Biochemist: The target is large ribosomal subunit protein eL30 from Thermococcus celer: MVDFAFELRKAQDTGKIVMGARKSIQYAKMGGAKLIIVARNARPDIKEDIEYYARLSGIPVYEFEGTSVELGTLLGRPHTVSALAVVDPGESRILALGGKE

The starting nanobody, numbered sequentially along its chain, is: QLQLVESGGGLVQAGGSMRLSCAASGFTNLNGNGWHRQAPGKQRELVAKIYGGEISYDDSVKGRFTISRDNTKNTVYLQMNSLKVEDTAVYYCAAAVRRGGRAKLYWGQGTQVTVSS

Co-folded model of the target and the binder:
């Protein structure tokens, strides 16, 4: 079991996270991400593109059970975050979320 | 019925070249194709992918392998040059298809590539 908020902050602090729907789609398409996280209320077309492009690369896609507002809050941001890419998990266990495909 | 059939594998000496083909049938709007490989005892790994005109390669094959697609034949190719023993694997063609707001991945049966030293 993974404490999402704790592991996400750990990945942000000790690894590399890239925030934003467009950037997440690009990482899914071109590679370099080890996990993509999408908010529950992300626009359907964003979710569909991420799932489509990640499929060939075998990049797991995790749907965060909260909203884009909540996801932004967990990352210490004043704005919404609909999706993000984990490029480097650092010391976190965040990649464990991708074991459930 | 959607089907992918790989061909072109076999035995080749290190430093040699080989071209794999993957014929796709039954697909009506195929945009995303890839080649994966699985060596004995290892996980299947992505080698190359093509989405329309956008191409990406795994670092281990950059400069040696080329993916291409002939839309008129609905066929995707993998040209493999400067082959190394480490390239020995079963190579699988993959196609990603949008389906009801989701993506579904189709696989071929695989073709063996063996690189001897």
């Amino acid at each position: 079991m993974v404490d999402f908020a704790f592991e996400l902050r750990k990945a942000q602090d000790t690894g590399k996270i890239v925030m934003g729907a467009r950037k997440s789609i690009q990482y899914a398409k071109m590679g370099g991400a080890k996990l993509i996280i999408v908010a529950r209320n992300a626009r359907p077309d964003i979710k569909e593109d991420i799932e489509y492009y990640a499929r060939l690369s075998g990049i797991p896609v995790y749907e965060f059970e909260g909203t884009s507002v909540e996801l932004g809050t967990l990352l210490g941001r004043p704005h919404t975050v609909s999706a993000l890419a984990v490029v480097d998990p650092g010391e976190s266990r965040i990649l464990a979320l991708g074991g459930k495909e | 019925q959607l089907q992918l059939v790989e061909s072109g594998g076999g035995l080749v000496q290190a430093g040699g070249s080989m071209r794999l083909s993957c014929a796709a049938s039954g697909f009506t709007n195929l945009n995303g194709n890839g080649w994966h490989r699985q060596a004995p005892g290892k996980q299947r790994e992505l080698v190359a992918k093509i989405y329309g005109g956008e191409i990406s390669y795994d670092d281990s094959v950059k400069g040696r392998f080329t993916i291409s697609r002939d839309n008129t034949k609905n066929t995707v190719y993998l040209q493999m040059n400067s082959l190394k023993v480490e390239d020995t694997a079963v190579y699988y063609c993959a196609a990603a298809v949008r389906r009801g707001g989701r993506a579904k991945l189709y696989w071929g049966q695989g073709t063996q590539v063996t690189v001897s030293s």

All structures and effects on binding here are computed rather than measured.

What does G52D do to the binder?

Structural biologist: Binder G52 has no steady contact with the target. The variant is predicted to bind far worse, and no reliable complex emerges. Aspartate adds charge and restricts the backbone, which this CDR2 may not accommodate with its present neighbours.

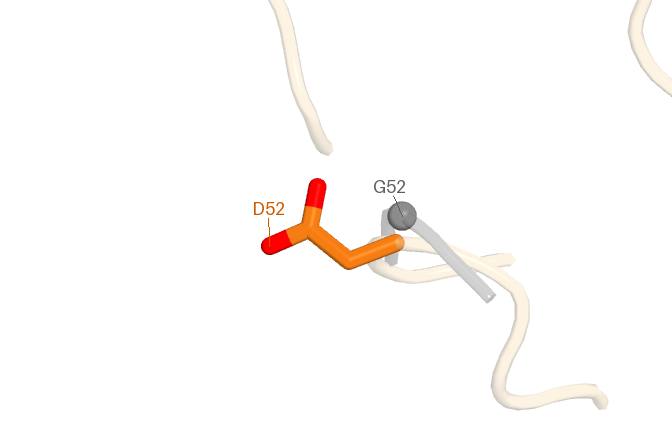
G52D is shown with old in gray and new in orange; target residues, blue in close-ups, are too distant to be drawn. The close-ups each come from a single predicted structure, whose polar contacts are dashed; the text follows the consensus of the predictions, so the two can differ.

Biochemist: What about R102G in CDR3?

Structural biologist: The arginine makes no consistent target contact. Computed binding goes up, so R102G enters the parent sequence, the best design so far. The glycine only grazes target E51, so the gain may come from shedding a bulky side chain or letting the loop turn more easily.

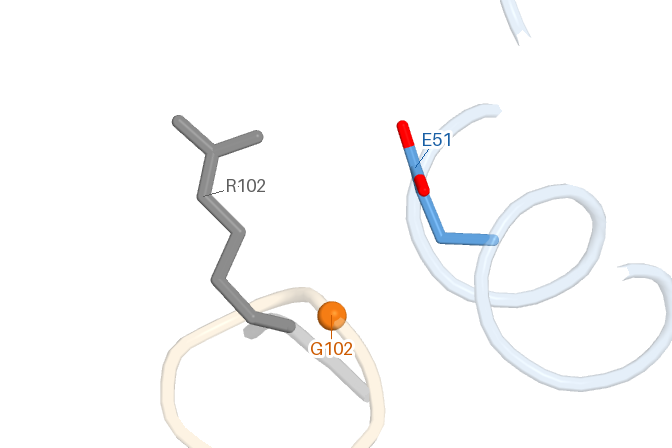
R102G is shown with target E51.

Biochemist: And G101T, next door?

Structural biologist: Binder G101 lightly touches target E48 and E51. This variant is a poorer predicted binder. Threonine brushes only E48. Binder H36 and A96 gain contacts, but Y51 loses its packing on target K29, and binder A103 its packing on target R55. A branched side chain may distort this turn.

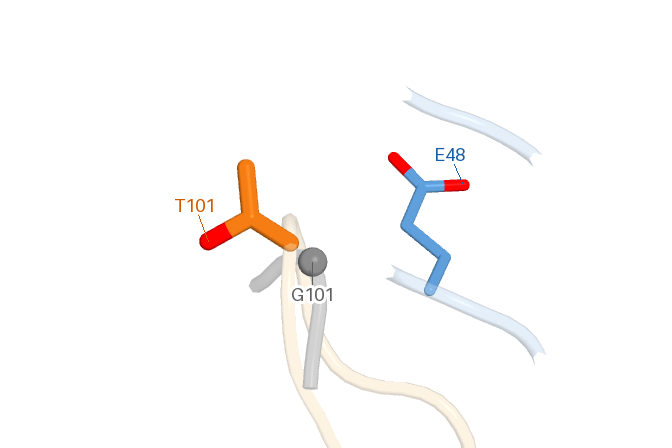
G101T is shown with target E48.

Biochemist: How does Y51V in CDR2 fare?

Structural biologist: Binder Y51 lies against target K29, Y52, Y53 and L56, and hydrogen-bonds to the Y53 backbone. Computed binding falls sharply, leaving no dependable pose. Valine is shorter and lacks the hydroxyl, and presumably nothing in this variant makes up for that.

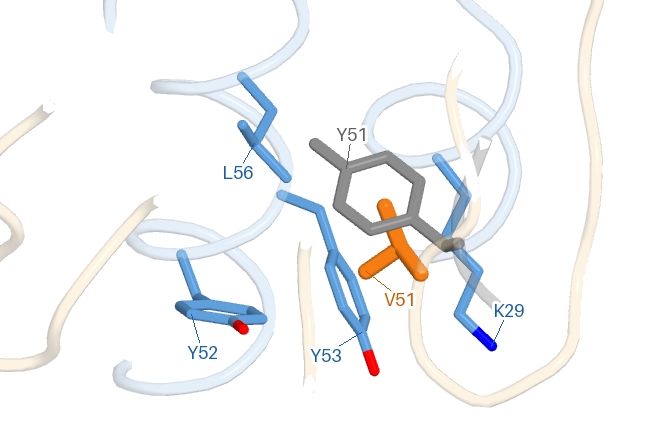
Y51V is shown with target K29, Y52, Y53 and L56.

Biochemist: What happens with N31L in CDR1?

Structural biologist: The asparagine just brushes target Y52. The variant is predicted to bind much worse, and its placement is uncertain. So faint a contact doesn't explain the loss, though asparagine may help shape the loop.

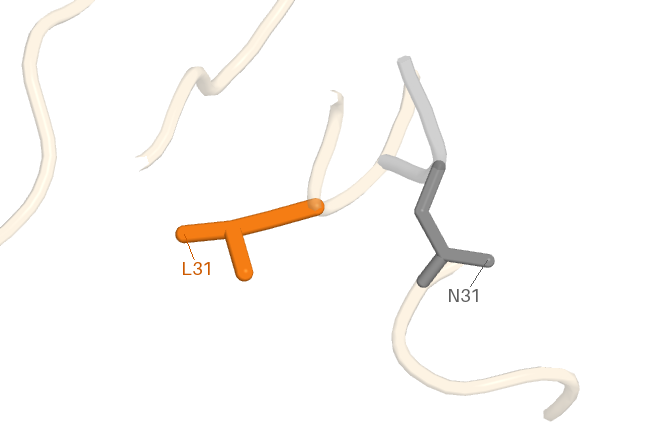
N31L is shown with the old binder laid onto the new pose.

Biochemist: And S56E/V97W/R98Y/L105Y together?

Structural biologist: Binder S56 rests on target M30 and hydrogen-bonds to its backbone, while binder V97 grazes target Y52. R98 forms a salt bridge with target D49 and leans on Y52, and binder L105 covers target R55 and L56. This is a far poorer predicted binder, without a convincing pose. Losing the salt bridge or crowding CDR3 with aromatic rings could be responsible, but no single change can be blamed.

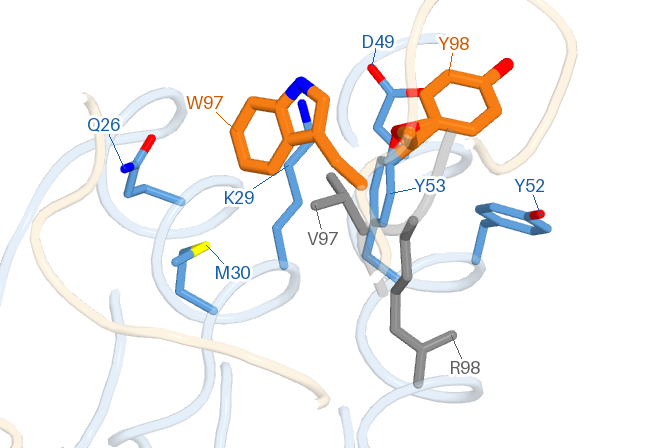
R98Y and V97W are shown with target Q26, K29, M30, D49, Y52 and Y53, with the old binder laid onto the new pose.

Biochemist: What about A94I, at the base of CDR3?

Structural biologist: The alanine makes marginal contact with target L56. Computed binding drops steeply, and the binder cannot be placed with confidence. There is probably too little room for isoleucine here.

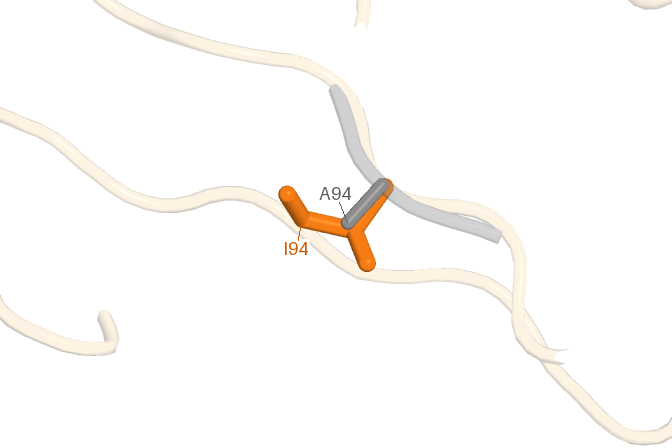
A94I is shown with the old binder superimposed on the new pose.

Biochemist: What comes of N33V/Y51V/G52D/K104D?

Structural biologist: Binder N33 and K104 skim target L56 and R55, respectively. Binder Y51 spans target K29, Y52, Y53 and L56, while G52 has no steady partner. The variant is predicted to bind better and becomes the parent sequence.

Binder V51 keeps the packing on target Y52, Y53 and L56. Binder D52 forms a salt bridge with target K29, and both hydrogen-bonds to Y53 and rests against it. V33 and D104 remain peripheral. Binder R98 gains a salt bridge to target E48 and a hydrogen bond to Y53, though binder K49 loses its bonds to target A28 and S57.

Y51V and G52D each lower computed binding sharply alone, so context matters. Perhaps valine makes room for aspartate, which replaces the tyrosine's polar contact, but the other two changes may also contribute.

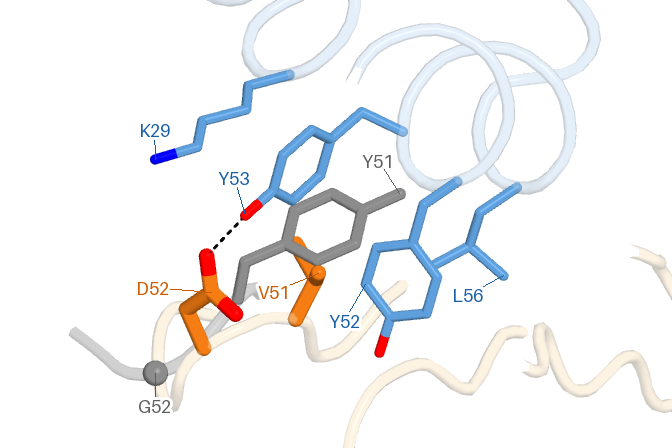
Y51V and G52D are shown with target K29, Y52, Y53 and L56.

Biochemist: How does L105W do on that parent?

Structural biologist: The leucine sits against target R55 and L56. The variant is a much poorer predicted binder. Tryptophan reaches the same pair, and binder Q43 picks up target K100 and E101. However, binder H36 and A103 lose hydrogen bonds to target L56 and R55, and binder R99 loses a salt bridge to target E51. The large ring probably shifts the binder on the helix.

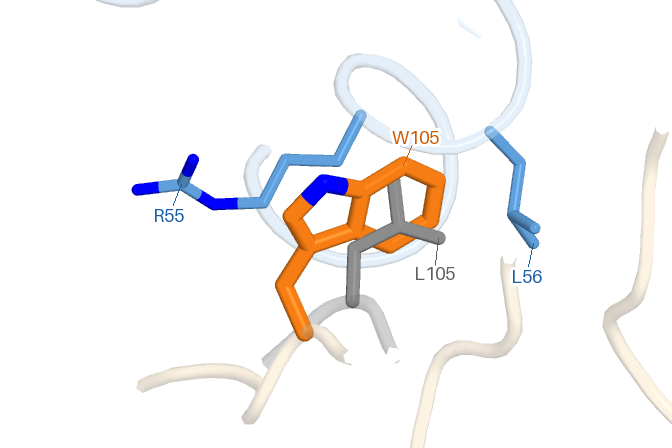
L105W is shown with target R55 and L56.

Biochemist: And A96P in CDR3?

Structural biologist: Binder A96 nestles against target Y52 and L56. Computed binding goes down a long way. Proline keeps both contacts and adds a backbone hydrogen bond to Y52, but binder G32 and H36 lose their hydrogen bonds to that pair, and binder K49 switches partners. The rigid ring may push neighbouring parts of the binder out of position.

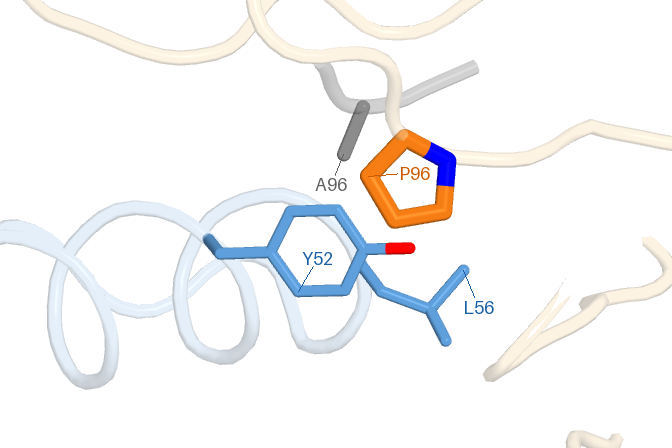
A96P is shown with target Y52 and L56.

Biochemist: What does A103I do?

Structural biologist: Binder A103 lies on target E51 and Y52, and its backbone hydrogen-bonds to E51 and R55. The variant is predicted to bind far worse. Isoleucine retains all but the E51 hydrogen bond, while binder R98 loses its packing on target E48 and its bond to Y53. The extra bulk seems to disturb how CDR3 sits.

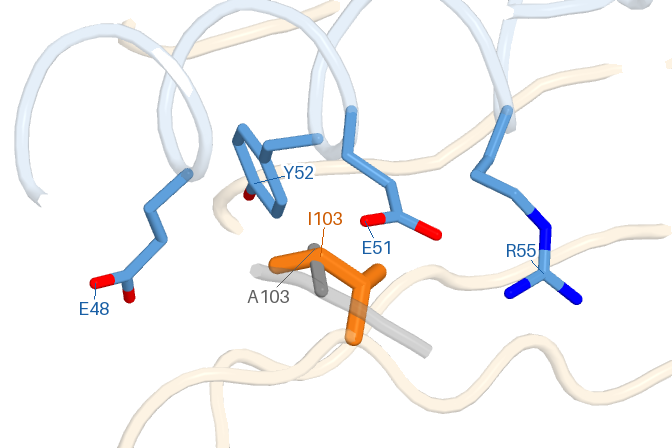
A103I is shown with target E48, E51, Y52 and R55.

Biochemist: What about G101L?

Structural biologist: Binder G101 now skims target P44, K47, E48 and E51. Computed binding falls greatly, with no trustworthy pose. Together with G101T, this suggests that the turn needs glycine's small size or backbone freedom.

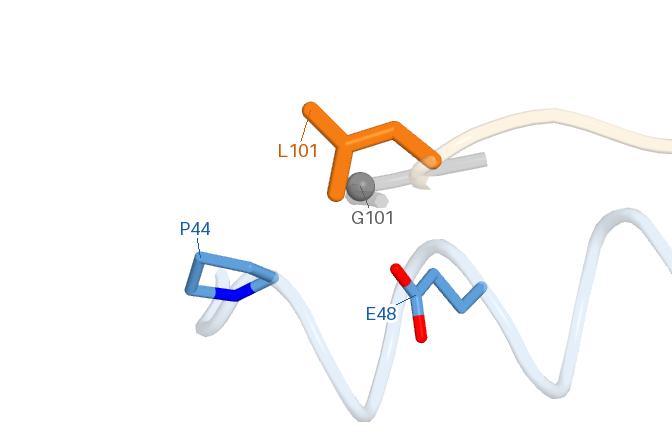
G101L is shown with target P44 and E48.

Biochemist: How does V33F/K49W/G102R/A103Y compare?

Structural biologist: Binder V33 grazes target L56, while binder K49 leans on it and hydrogen-bonds to the target K29 backbone. G102 brushes target K47, E48 and E51, and A103 holds target E51, Y52 and R55. The variant is predicted to bind worse, and it docks differently.

F33 just reaches target M30, and W49 lies on target Q26, Y27 and M30. R102 skims target R55, L56 and G58, while Y103 meets target K29 and L56. These larger side chains may not fit the original arrangement, though their effects can't be separated.

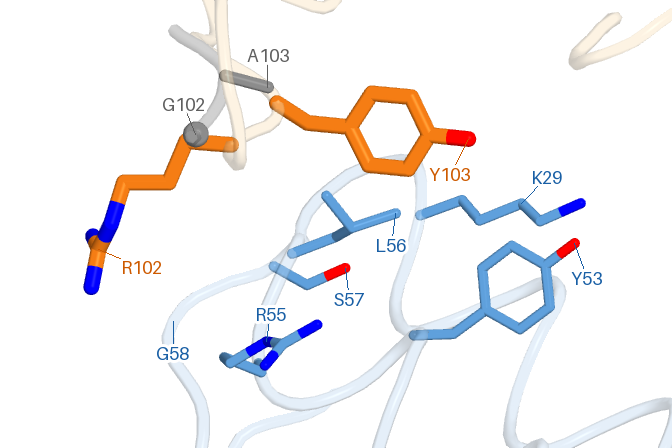
A103Y and G102R are shown with target K29, Y53, R55, L56, S57 and G58, with the old binder laid onto the new pose.

Biochemist: And G32V in CDR1?

Structural biologist: The glycine's backbone hydrogen-bonds to target Y52. This variant is a better predicted binder, and G32V joins the parent sequence. Valine trades that bond for packing against target Y52, Y53 and L56. Binder V51 and A96 give up L56, while H36 gains it and V51 reaches target K29. Valine probably fills space over this hydrophobic patch that glycine leaves open.

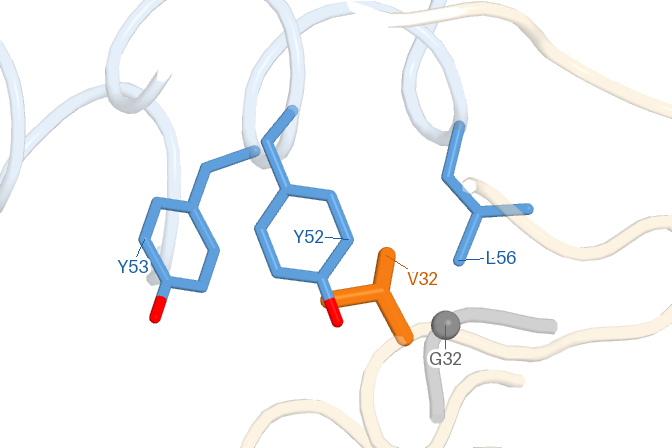
G32V is shown with target Y52, Y53 and L56.

Biochemist: What happens with N29G/I55P/G101S/G102S?

Structural biologist: Binder N29 grazes target Y52, and binder I55 has no steady contact. G101 hydrogen-bonds through its backbone to target E48, and G102 brushes target K47, E48 and E51. Computed binding goes down slightly, so the parent sequence stays.

Binder G29 and P55 make no steady contacts, and both serines touch the target only lightly. Binder R98 loses its salt bridge to target E48, and A103 its hydrogen bond to target E51. The serines may nudge the loop, but none of these changes is tested alone.

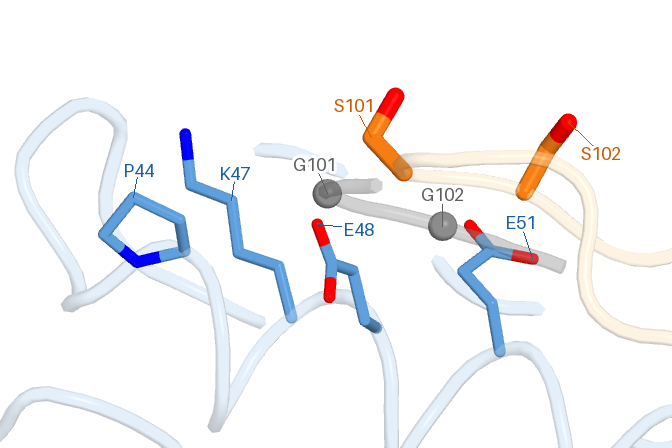
G101S and G102S are shown with target P44, K47, E48 and E51.

Biochemist: Which design is best overall?

Structural biologist: The one carrying G32V/N33V/Y51V/G52D/R102G/K104D, which is predicted to bind far better than the start, with a confidently modelled interface: QLQLVESGGGLVQAGGSMRLSCAASGFTNLNVVGWHRQAPGKQRELVAKIVDGEISYDDSVKGRFTISRDNTKNTVYLQMNSLKVEDTAVYYCAAAVRRGGGADLYWGQGTQVTVSS

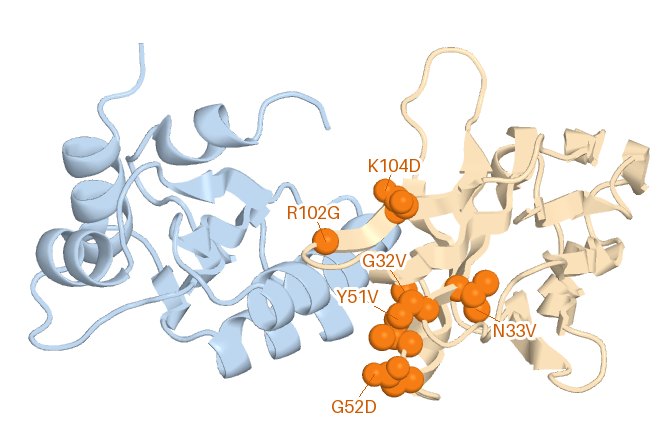
The final complex shows the target in pale blue and the binder in pale orange, with side chains that differ from the start as orange spheres.

Biochemist: So what does this target want from a binder?

Structural biologist: The predictions favor compact nonpolar side chains over the target's helical patch of Y52, Y53 and L56, supplied by binder V32, V51, A96, A103 and L105. Binder H36, L46 and K49 add packing and hydrogen bonds around target L56 and S57. Complementary charges flank the patch: binder R98 pairs with target E48 and D49, and binder D52 with target K29. Glycines at binder 101 and 102 appear to help the CDR3 backbone hydrogen-bond to target E48, E51 and R55.

The predictions argue against extra bulk at binder 94, 101, 103 and 105, proline at 96 and leucine at 31. They also disfavor Y51V or G52D alone, supporting them only in combination, here alongside N33V and K104D.